Side-chain changes in a minibinder against a polymerase beta nucleotidyltransferase domain

The site posed a mixed chemical problem: a binder had to cover aromatic and aliphatic side chains, accommodate nearby charges and supply hydrogen-bond partners for exposed backbone. The target was a polymerase beta nucleotidyltransferase domain-containing protein from a Poribacteria bacterium, possibly a single domain of it, and the binder had 91 residues. Every structure and binding effect described here was predicted by computation, not measured.

Target sequence: MLLADQPHQELLSNRPHVEKLWEFVDRVLKQKGDEVEFIVLYGSMAKGNWSVGSDYDVLIGLCVDDGKRFIDRLYDYSLLTSAPIDIFAYSQSELDIMFSNFHLTLLESLNHGIVLFDRGRWAEMQKQFKAWKTSGVIEQIPVGWRFKKEQGNTRDN

Starting binder sequence: RKLYPLGLEKEIQSGDIRIKYILKVKEDDKGKKIVKLRIIIERDEGDDIVQKGHDFEITNRKDLKEIREKIEDPDFLAEVIKFILDILGLN

Structure prediction before any mutation:
């Protein structure tokens, strides 16, 4: 396990049951680390507007295409925790499509997510995301995004 | 004691509108079901796509009111609401 960035641990220290989040991340990396490209916390726990009943929302990106359906992957990762952690895990090819199509959950995570683990793809995506915002290819709006049809749909990452 | 998350991701295309929903079912400590729903609506406005997301947590019929207020597609509403009611046993 790579040493977690201390500023992220301090930032999240007041989140309810945060030790369960770290246990989950450790298990993911220990048992499935070879396929994992990044792990990102998003949603209310990342934004700081959580409530007592909030779940942790965790986005996991893979560096492989494992041939599994979304629901099968959700099940497999959920076996690594009994805590209230909502998990989304996407294959390498699914991430390419989502990024090229400005998928809402991905943009949301790039905008306010806290990186828990990254082999480098998330950093590259964040760089492109910031360039898109600066150039006006994408624009944040209430509860979503506006984007140009012609500029983002052909990009491959 | 074995609480498995159940999930569904579906997409519906109707003209200029694409609707994706992501539905997860979880249980509280007493076995009561909680439906978590994310609805993503994309609208093709010519040169631009506008996408918006709405998150809902549903445990009873009153929680469905917010969904009806945010979503204008009646066929989508009927399908998703029927599915939620079946999961929650509120038919």
């Amino acid at each position: 396990m790579l040493l977690a960035d201390q500023p992220h641990q301090e930032l999240l220290s007041n989140r309810p049951h945060v030790e369960k989040l770290w246990e989950f991340v450790d298990r993911v990396l220990k048992q499935k680390g070879d396929e994992v490209e990044f792990i990102v916390l998003y949603g209310s726990m990342a934004k700081g507007n959580w409530s007592v009943g909030s779940d942790y929302d965790v986005l996991i990106g893979l560096c492989v295409d494992d041939g599994k359906r979304f629901i099968d992957r959700l099940y497999d990762y959920s076996l690594l925790t009994s805590a209230p952690i909502d998990i989304f895990a996407y294959s390498q090819s699914e991430l390419d499509i989502m990024f090229s199509n400005f998928h809402l959950t991905l943009l949301e995570s790039l905008n306010h997510g806290i990186v828990l683990f990254d082999r480098g793809r998330w950093a590259e995506m964040q760089k492109q995301f910031k360039a898109w915002k600066t150039s006006g290819v994408i624009e944040q709006i209430p509860v979503g995004w506006r984007f140009k049809k012609e500029q983002g749909n052909t990009r491959d990452n | 004691r074995k609480l498995y998350p159940l999930g569904l991701e579906k997409e519906i295309q109707s003209g200029d509108i694409r609707i994706k929903y992501i539905l997860k079912v979880k249980e509280d400590d007493k076995g009561k079901k909680i439906v978590k729903l994310r609805i993503i609506i994309e609208r093709d406005e010519g040169d631009d796509i506008v996408q918006k997301g709405h998150d809902f947590e549903i445990t009873n019929r009153k929680d469905l009111k917010e969904i009806r207020e945010k979503i204008e597609d009646p066929d989508f509403l009927a399908e998703v609401i029927k599915f939620i009611l079946d999961i929650l046993g509120l038919n």

In the starting model, the binder's fourth strand paired with the target backbone from Val143 to Lys149. Its second and third strands faced target Phe88, Leu104 and the acidic Asp55 and Asp86, while its N-terminal region met the target helix bearing Phe70 and Tyr75. Each variant was made from, and compared with, the best design up to that point, called the reference. All changes were in the binder.

Variant 1. According to the model, Gln51Leu likely diminished binding. In the fourth strand, the glutamine had hydrogen-bonded to the backbone of target Phe102 and Leu104 while resting against Leu104, Trp145 and Phe147. Leucine preserved the nonpolar contacts and strand pairing at this position, but its side chain could form no hydrogen bonds. Binder Gly53 also lost its backbone bond to target Val143. The amide therefore appeared to anchor the strand in an otherwise greasy spot.

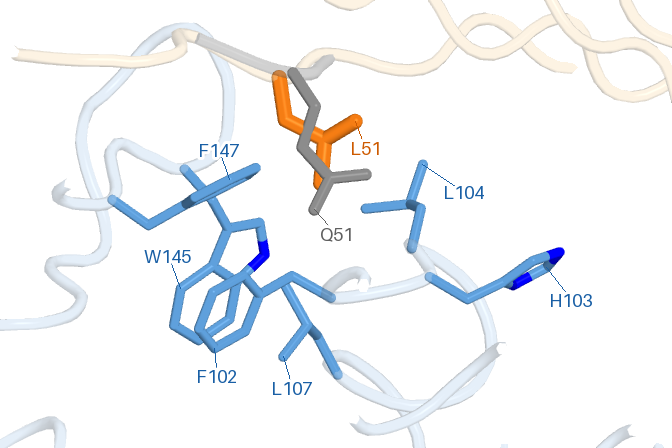
Gln51Leu near target Phe102, Leu104, Trp145 and Phe147, with the old side chain gray, the new one orange and target residues blue. These views use one predicted model apiece and draw its polar contacts as dashes; a bond that most other predictions lack is treated as absent in the text.

Variant 2. Lys36Tyr was evaluated and was predicted to bind more weakly than the reference. This third-strand lysine had formed salt bridges with target Asp55 and Asp86, whereas tyrosine found no lasting partner. Binder Tyr4 also lost contact with target Tyr75. Removing a positive charge from beside the acidic pair was the probable cost.

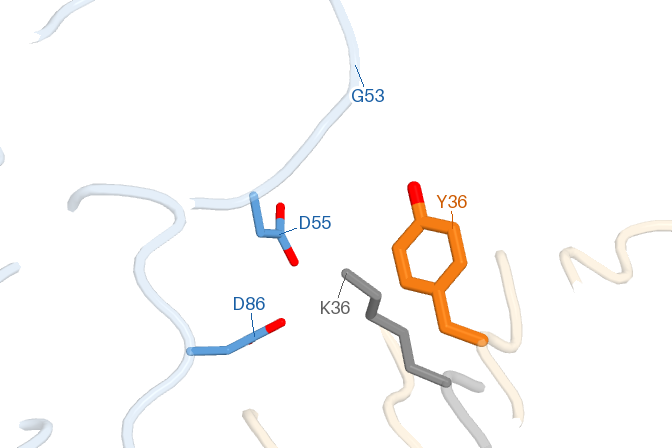
Lys36Tyr near target Asp55 and Asp86.

Variant 3. With Gly7Trp, Ile40Trp and Ile49Tyr, the modelled interface bound far worse. In the N-terminal loop, Trp7 reached target Phe70 and Phe88, where glycine had only grazed Ile71 and Leu74. Trp40, in the third strand, added target His103 to its contact with Leu104, and Tyr49, in the fourth, retained the isoleucine's contacts. Binder Ile22, however, parted from target Phe88. The large rings may have crowded the interface, but no single change could be blamed.

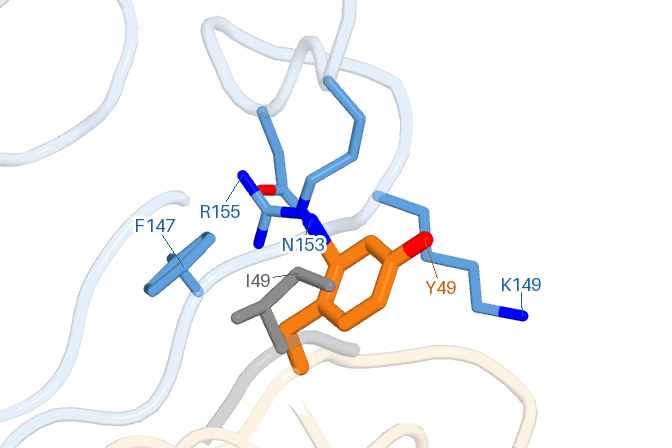
Ile49Tyr near target Phe147 and Lys149.

Variant 4. The model indicated that Glu9Leu, Gln51Trp and Gly53Leu together likely diminished binding greatly. Leu9, in the first strand, gave up the glutamate's contact with target Phe70. Trp51 lost the glutamine's hydrogen bonds to the backbone of target Phe102 and Leu104, while Leu53 gained a contact with Leu104. The binder shifted, breaking the salt bridge between its Lys36 and target Asp55. Loss of the amide plausibly contributed, as in variant 1.

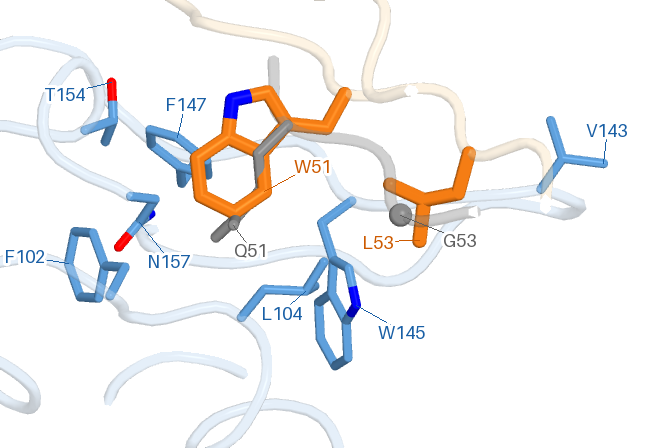
Gln51Trp and Gly53Leu near target Phe102, Leu104, Val143, Trp145 and Phe147.

Variant 5. The combination of Gly46Asp, Ile49Met and Gly53Phe was computed to bind more weakly than the reference. Asp46 kept the loop's backbone bond to target Lys149, but Met49 no longer lay against that lysine. Phe53 spread over target Leu104, Val143 and Gly144. Elsewhere, binder Lys24 gained a salt bridge with target Asp57, and binder Arg38 lost its hydrogen bond to target Thr105. The added nonpolar contact apparently did not offset the losses.

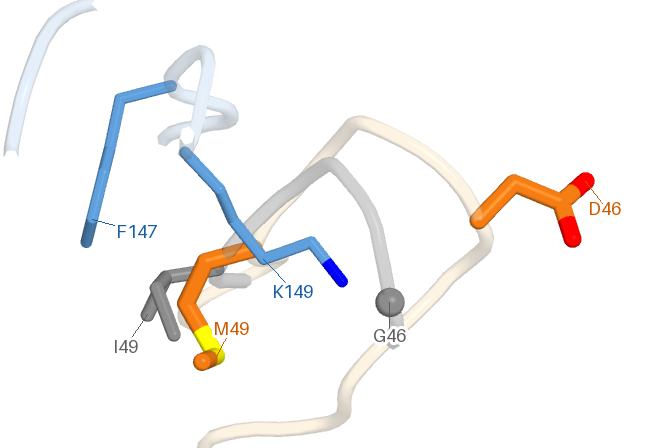
Ile49Met and Gly46Asp near target Phe147 and Lys149.

Variant 6. For the Gly7Leu, Glu9Ile and Val50Ile variant, the interface was predicted to bind about as before. Leu7 settled against target Phe70 and Ile71, but Ile9 left Phe70 and binder Ile22 left target Phe88. Ile50 leaned on target Arg146 as valine had. Gains and losses on the hydrophobic surface may have cancelled.

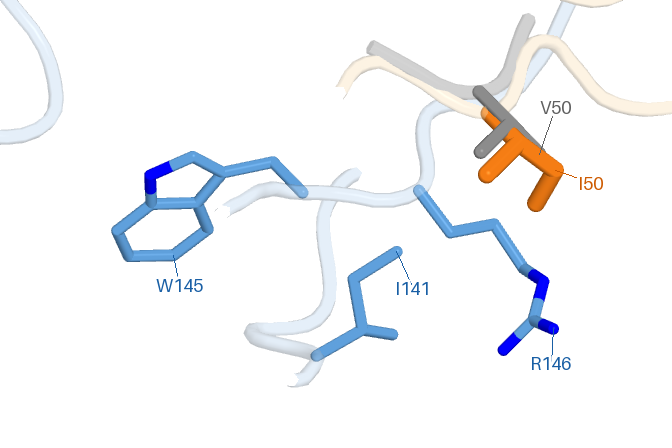
Val50Ile near target Ile141, Trp145 and Arg146.

Variant 7. By the model's estimate, Lys2Arg likely had no appreciable effect on binding. Neither side chain held a persistent target contact from this N-terminal loop position, and the charge was unchanged.

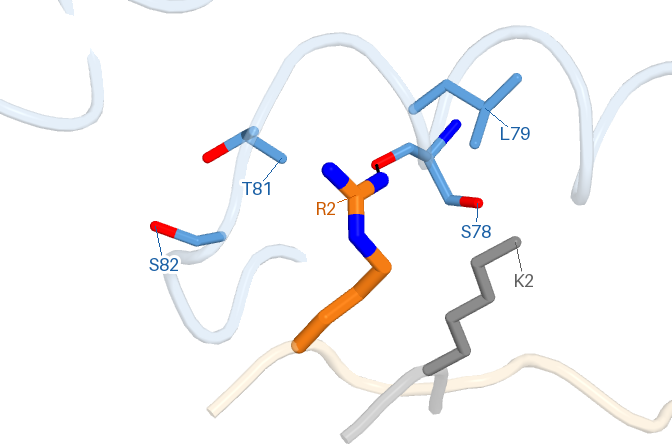
Lys2Arg near target Ser78, Leu79, Thr81 and Ser82, with the old binder laid onto the new pose.

Variant 8. A binder carrying Lys20Glu, Ile22Val and Gly53Pro was predicted to bind more strongly than the reference. In the second strand, Glu20 lay against target His103 and hydrogen-bonded to it, where lysine had been unengaged. The smaller Val22 touched target Phe70 as well as Phe88. Proline, which has no backbone NH, gave up the glycine's bond to target Val143 but fitted against Val143 and Leu104. Any of these changes could have contributed, and all were carried into the new reference.

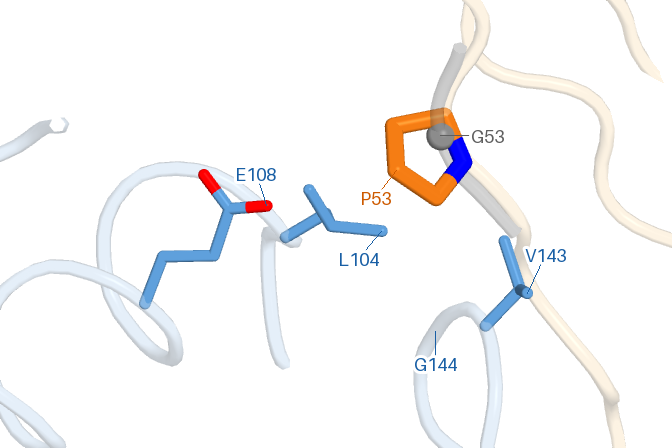
Gly53Pro near target Leu104, Val143 and Gly144.

Variant 9. With Val22Lys and Pro53Phe, the computed interface bound worse. Lys22 hydrogen-bonded to target Thr105 but abandoned Phe70 and Phe88. Phe53 restored the backbone bond to target Val143 and added contact with Gly144, while binder Pro5 lost touch with target Leu74 and Tyr75. A charged residue probably suited the aromatic patch poorly, although Phe53 had also been present in the weaker variant 5 and could share the responsibility.

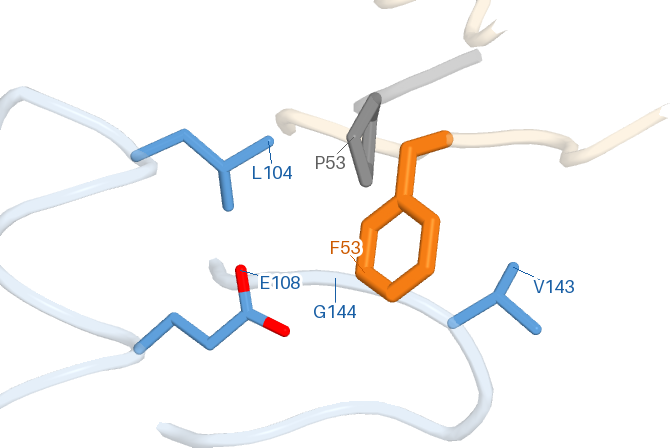
Pro53Phe near target Leu104, Val143 and Gly144.

Variant 10. The model suggested that Lys26Tyr likely enhanced binding greatly. This second-strand position traded a salt bridge with target Asp55 for a hydrogen bond to Asp86. The N-terminus also rearranged: binder Arg1 took up a salt bridge with target Asp55 and rested on Pro84, and binder Leu3 replaced Pro5 against target Leu74. Tyrosine may thus have satisfied one aspartate while freeing the other to hold the end of the binder chain. This variant became the reference.

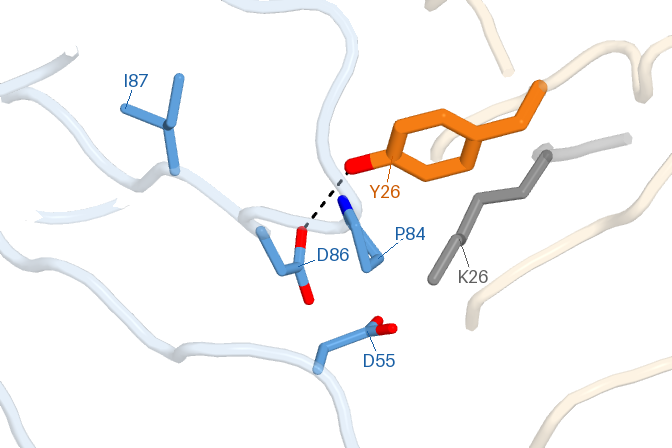
Lys26Tyr near target Asp55, Pro84 and Asp86.

Variant 11. Arg1Trp, Asp48Ile and Gln51Tyr were evaluated together, and the binder was expected to bind more weakly than the reference. Trp1 gained a backbone bond to target Ser82 but lost the salt bridge with Asp55. Ile48 forfeited salt bridges with target Arg146 and Lys148 and took over the pairing with Phe147 from binder Ile49, suggesting that the strand had slipped in register. Tyr51 touched only target Val143, with none of the glutamine's hydrogen bonds. Each change removed polar interactions, so the cost could not be apportioned.

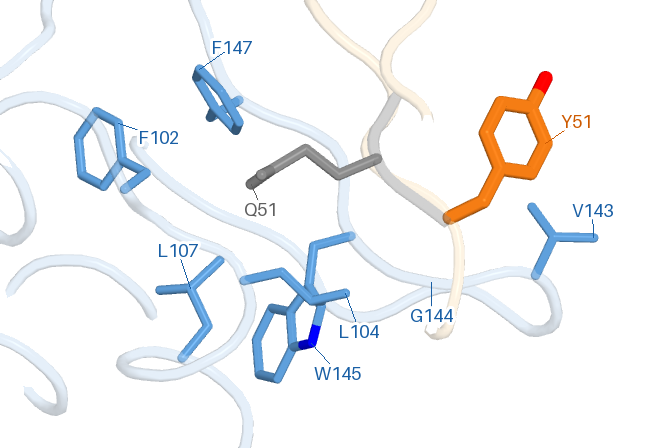
Gln51Tyr near target Phe102, Leu104, Val143, Trp145 and Phe147.

Variant 12. For the Tyr4Leu and Glu9Tyr variant, the modelled interface bound better. Position 4 remained marginal, with leucine just brushing target Tyr75. Tyr9 lay against target Phe70 as glutamate had, and a ring was plausibly the better partner for that phenylalanine. Binder Arg38 also exchanged its salt bridge with target Glu108 for a hydrogen bond to Tyr42 and contact with Phe88. Neither change was tested alone, and both entered the reference.

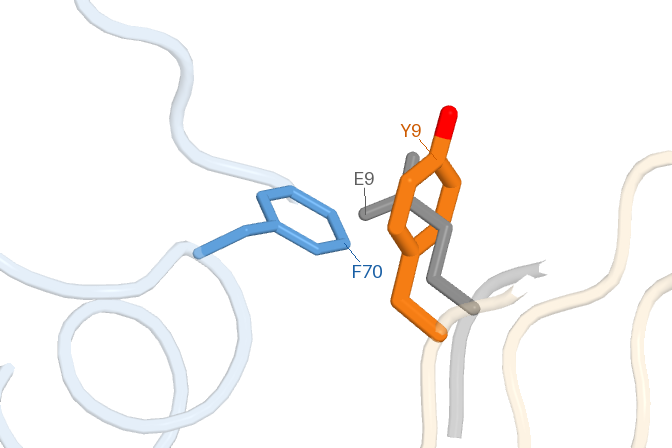
Glu9Tyr near target Phe70.

Variant 13. In the model, Glu20Trp likely diminished binding. Tryptophan still touched target His103 but lacked the glutamate's hydrogen bond to it. Binder Arg38 also returned to target Glu108, leaving Tyr42 and Phe88. The histidine seemed better served by a polar partner than by a large ring.

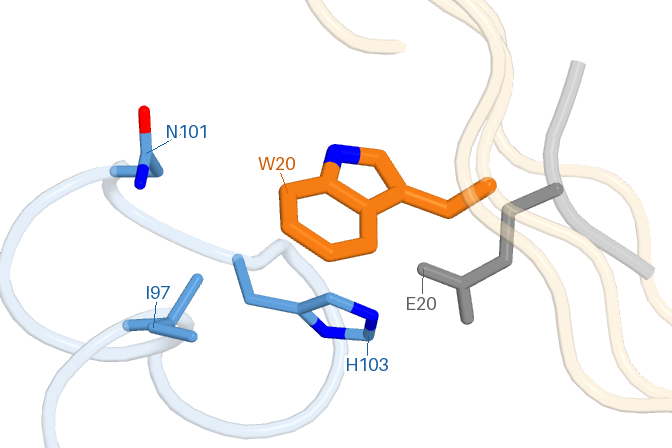
Glu20Trp near target Ile97, Asn101 and His103.

Variant 14. The binder with Lys2Arg and Tyr9His was predicted to bind about as strongly as the reference, which was retained. Arg2 again made no stable contact, and His9 kept the contact with target Phe70. A smaller, more polar ring apparently sufficed there.

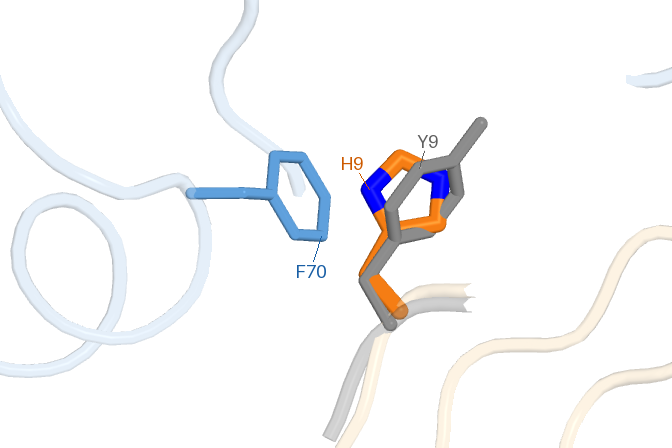
Tyr9His near target Phe70.

Variant 15. With Lys24Gln and Ile49Phe, the computed interface bound essentially no differently. In the second strand, Lys24 had formed a salt bridge with target Asp86, bonded to the backbone of Ile87 and lain against Phe88; glutamine only skimmed the surface. Phe49 preserved the isoleucine's contacts with target Phe147 and Lys149. The contacts did not explain why the lysine's loss cost so little, though Phe49 may have compensated. Neither change was kept.

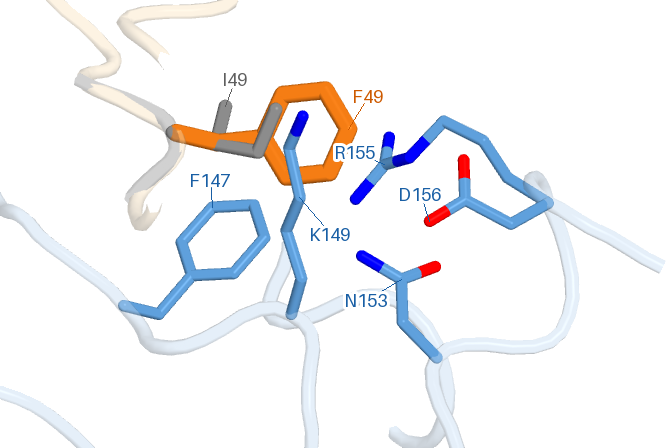
Ile49Phe near target Phe147 and Lys149.

Variant 16. The model implied that Ile49Val and Gln51Phe likely diminished binding severely. It could not place this binder reliably, so no new contacts could be read. Both positions had tied the fourth strand to target Phe147. The missing amide at position 51 was a plausible cause, but the shorter Val49 could also have contributed.

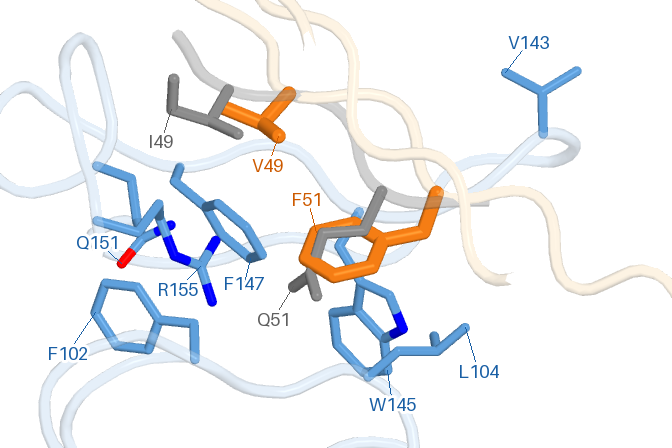
Gln51Phe and Ile49Val near target Phe102, Leu104, Trp145 and Phe147.

The best design overall was variant 12, which carried Tyr4Leu, Glu9Tyr, Lys20Glu, Ile22Val, Lys26Tyr and Gly53Pro. It was predicted to bind far better than the starting binder, and its interface was modelled with confidence.

Final binder sequence: RKLLPLGLYKEIQSGDIRIEYVLKVYEDDKGKKIVKLRIIIERDEGDDIVQKPHDFEITNRKDLKEIREKIEDPDFLAEVIKFILDILGLN

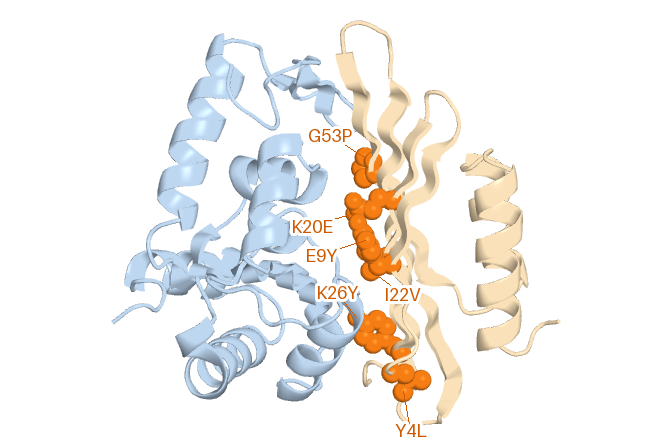
The whole final complex, with the target pale blue, the binder pale orange and the side chains that differ from the start shown as orange spheres.

The predictions favored a fourth strand paired with target Trp145 to Lys149, with a hydrophobic residue at binder position 49 and glutamine at 51 to bond to the backbone of target Phe102 and Leu104. At target Asp55 and Asp86, they favored a positive charge at binder position 36 and a tyrosine at 26, an arrangement in which binder Arg1 also reached Asp55. Target His103 was best matched by a hydrogen-bonding glutamate at binder position 20. With support only from combined changes, the models also favored a ring at binder position 9 against target Phe70, valine at 22 against Phe70 and Phe88, and a compact proline at 53 against Leu104 and Val143. The clearest thing to avoid was replacing the hydrogen-bonding or charged side chains at binder positions 20, 36 and 51 with hydrophobic or aromatic ones. Variants with lysine at 22, a large residue at 53, isoleucine in place of Asp48, or tryptophans at 7 and 40 were also predicted to bind less well, although those changes were never isolated.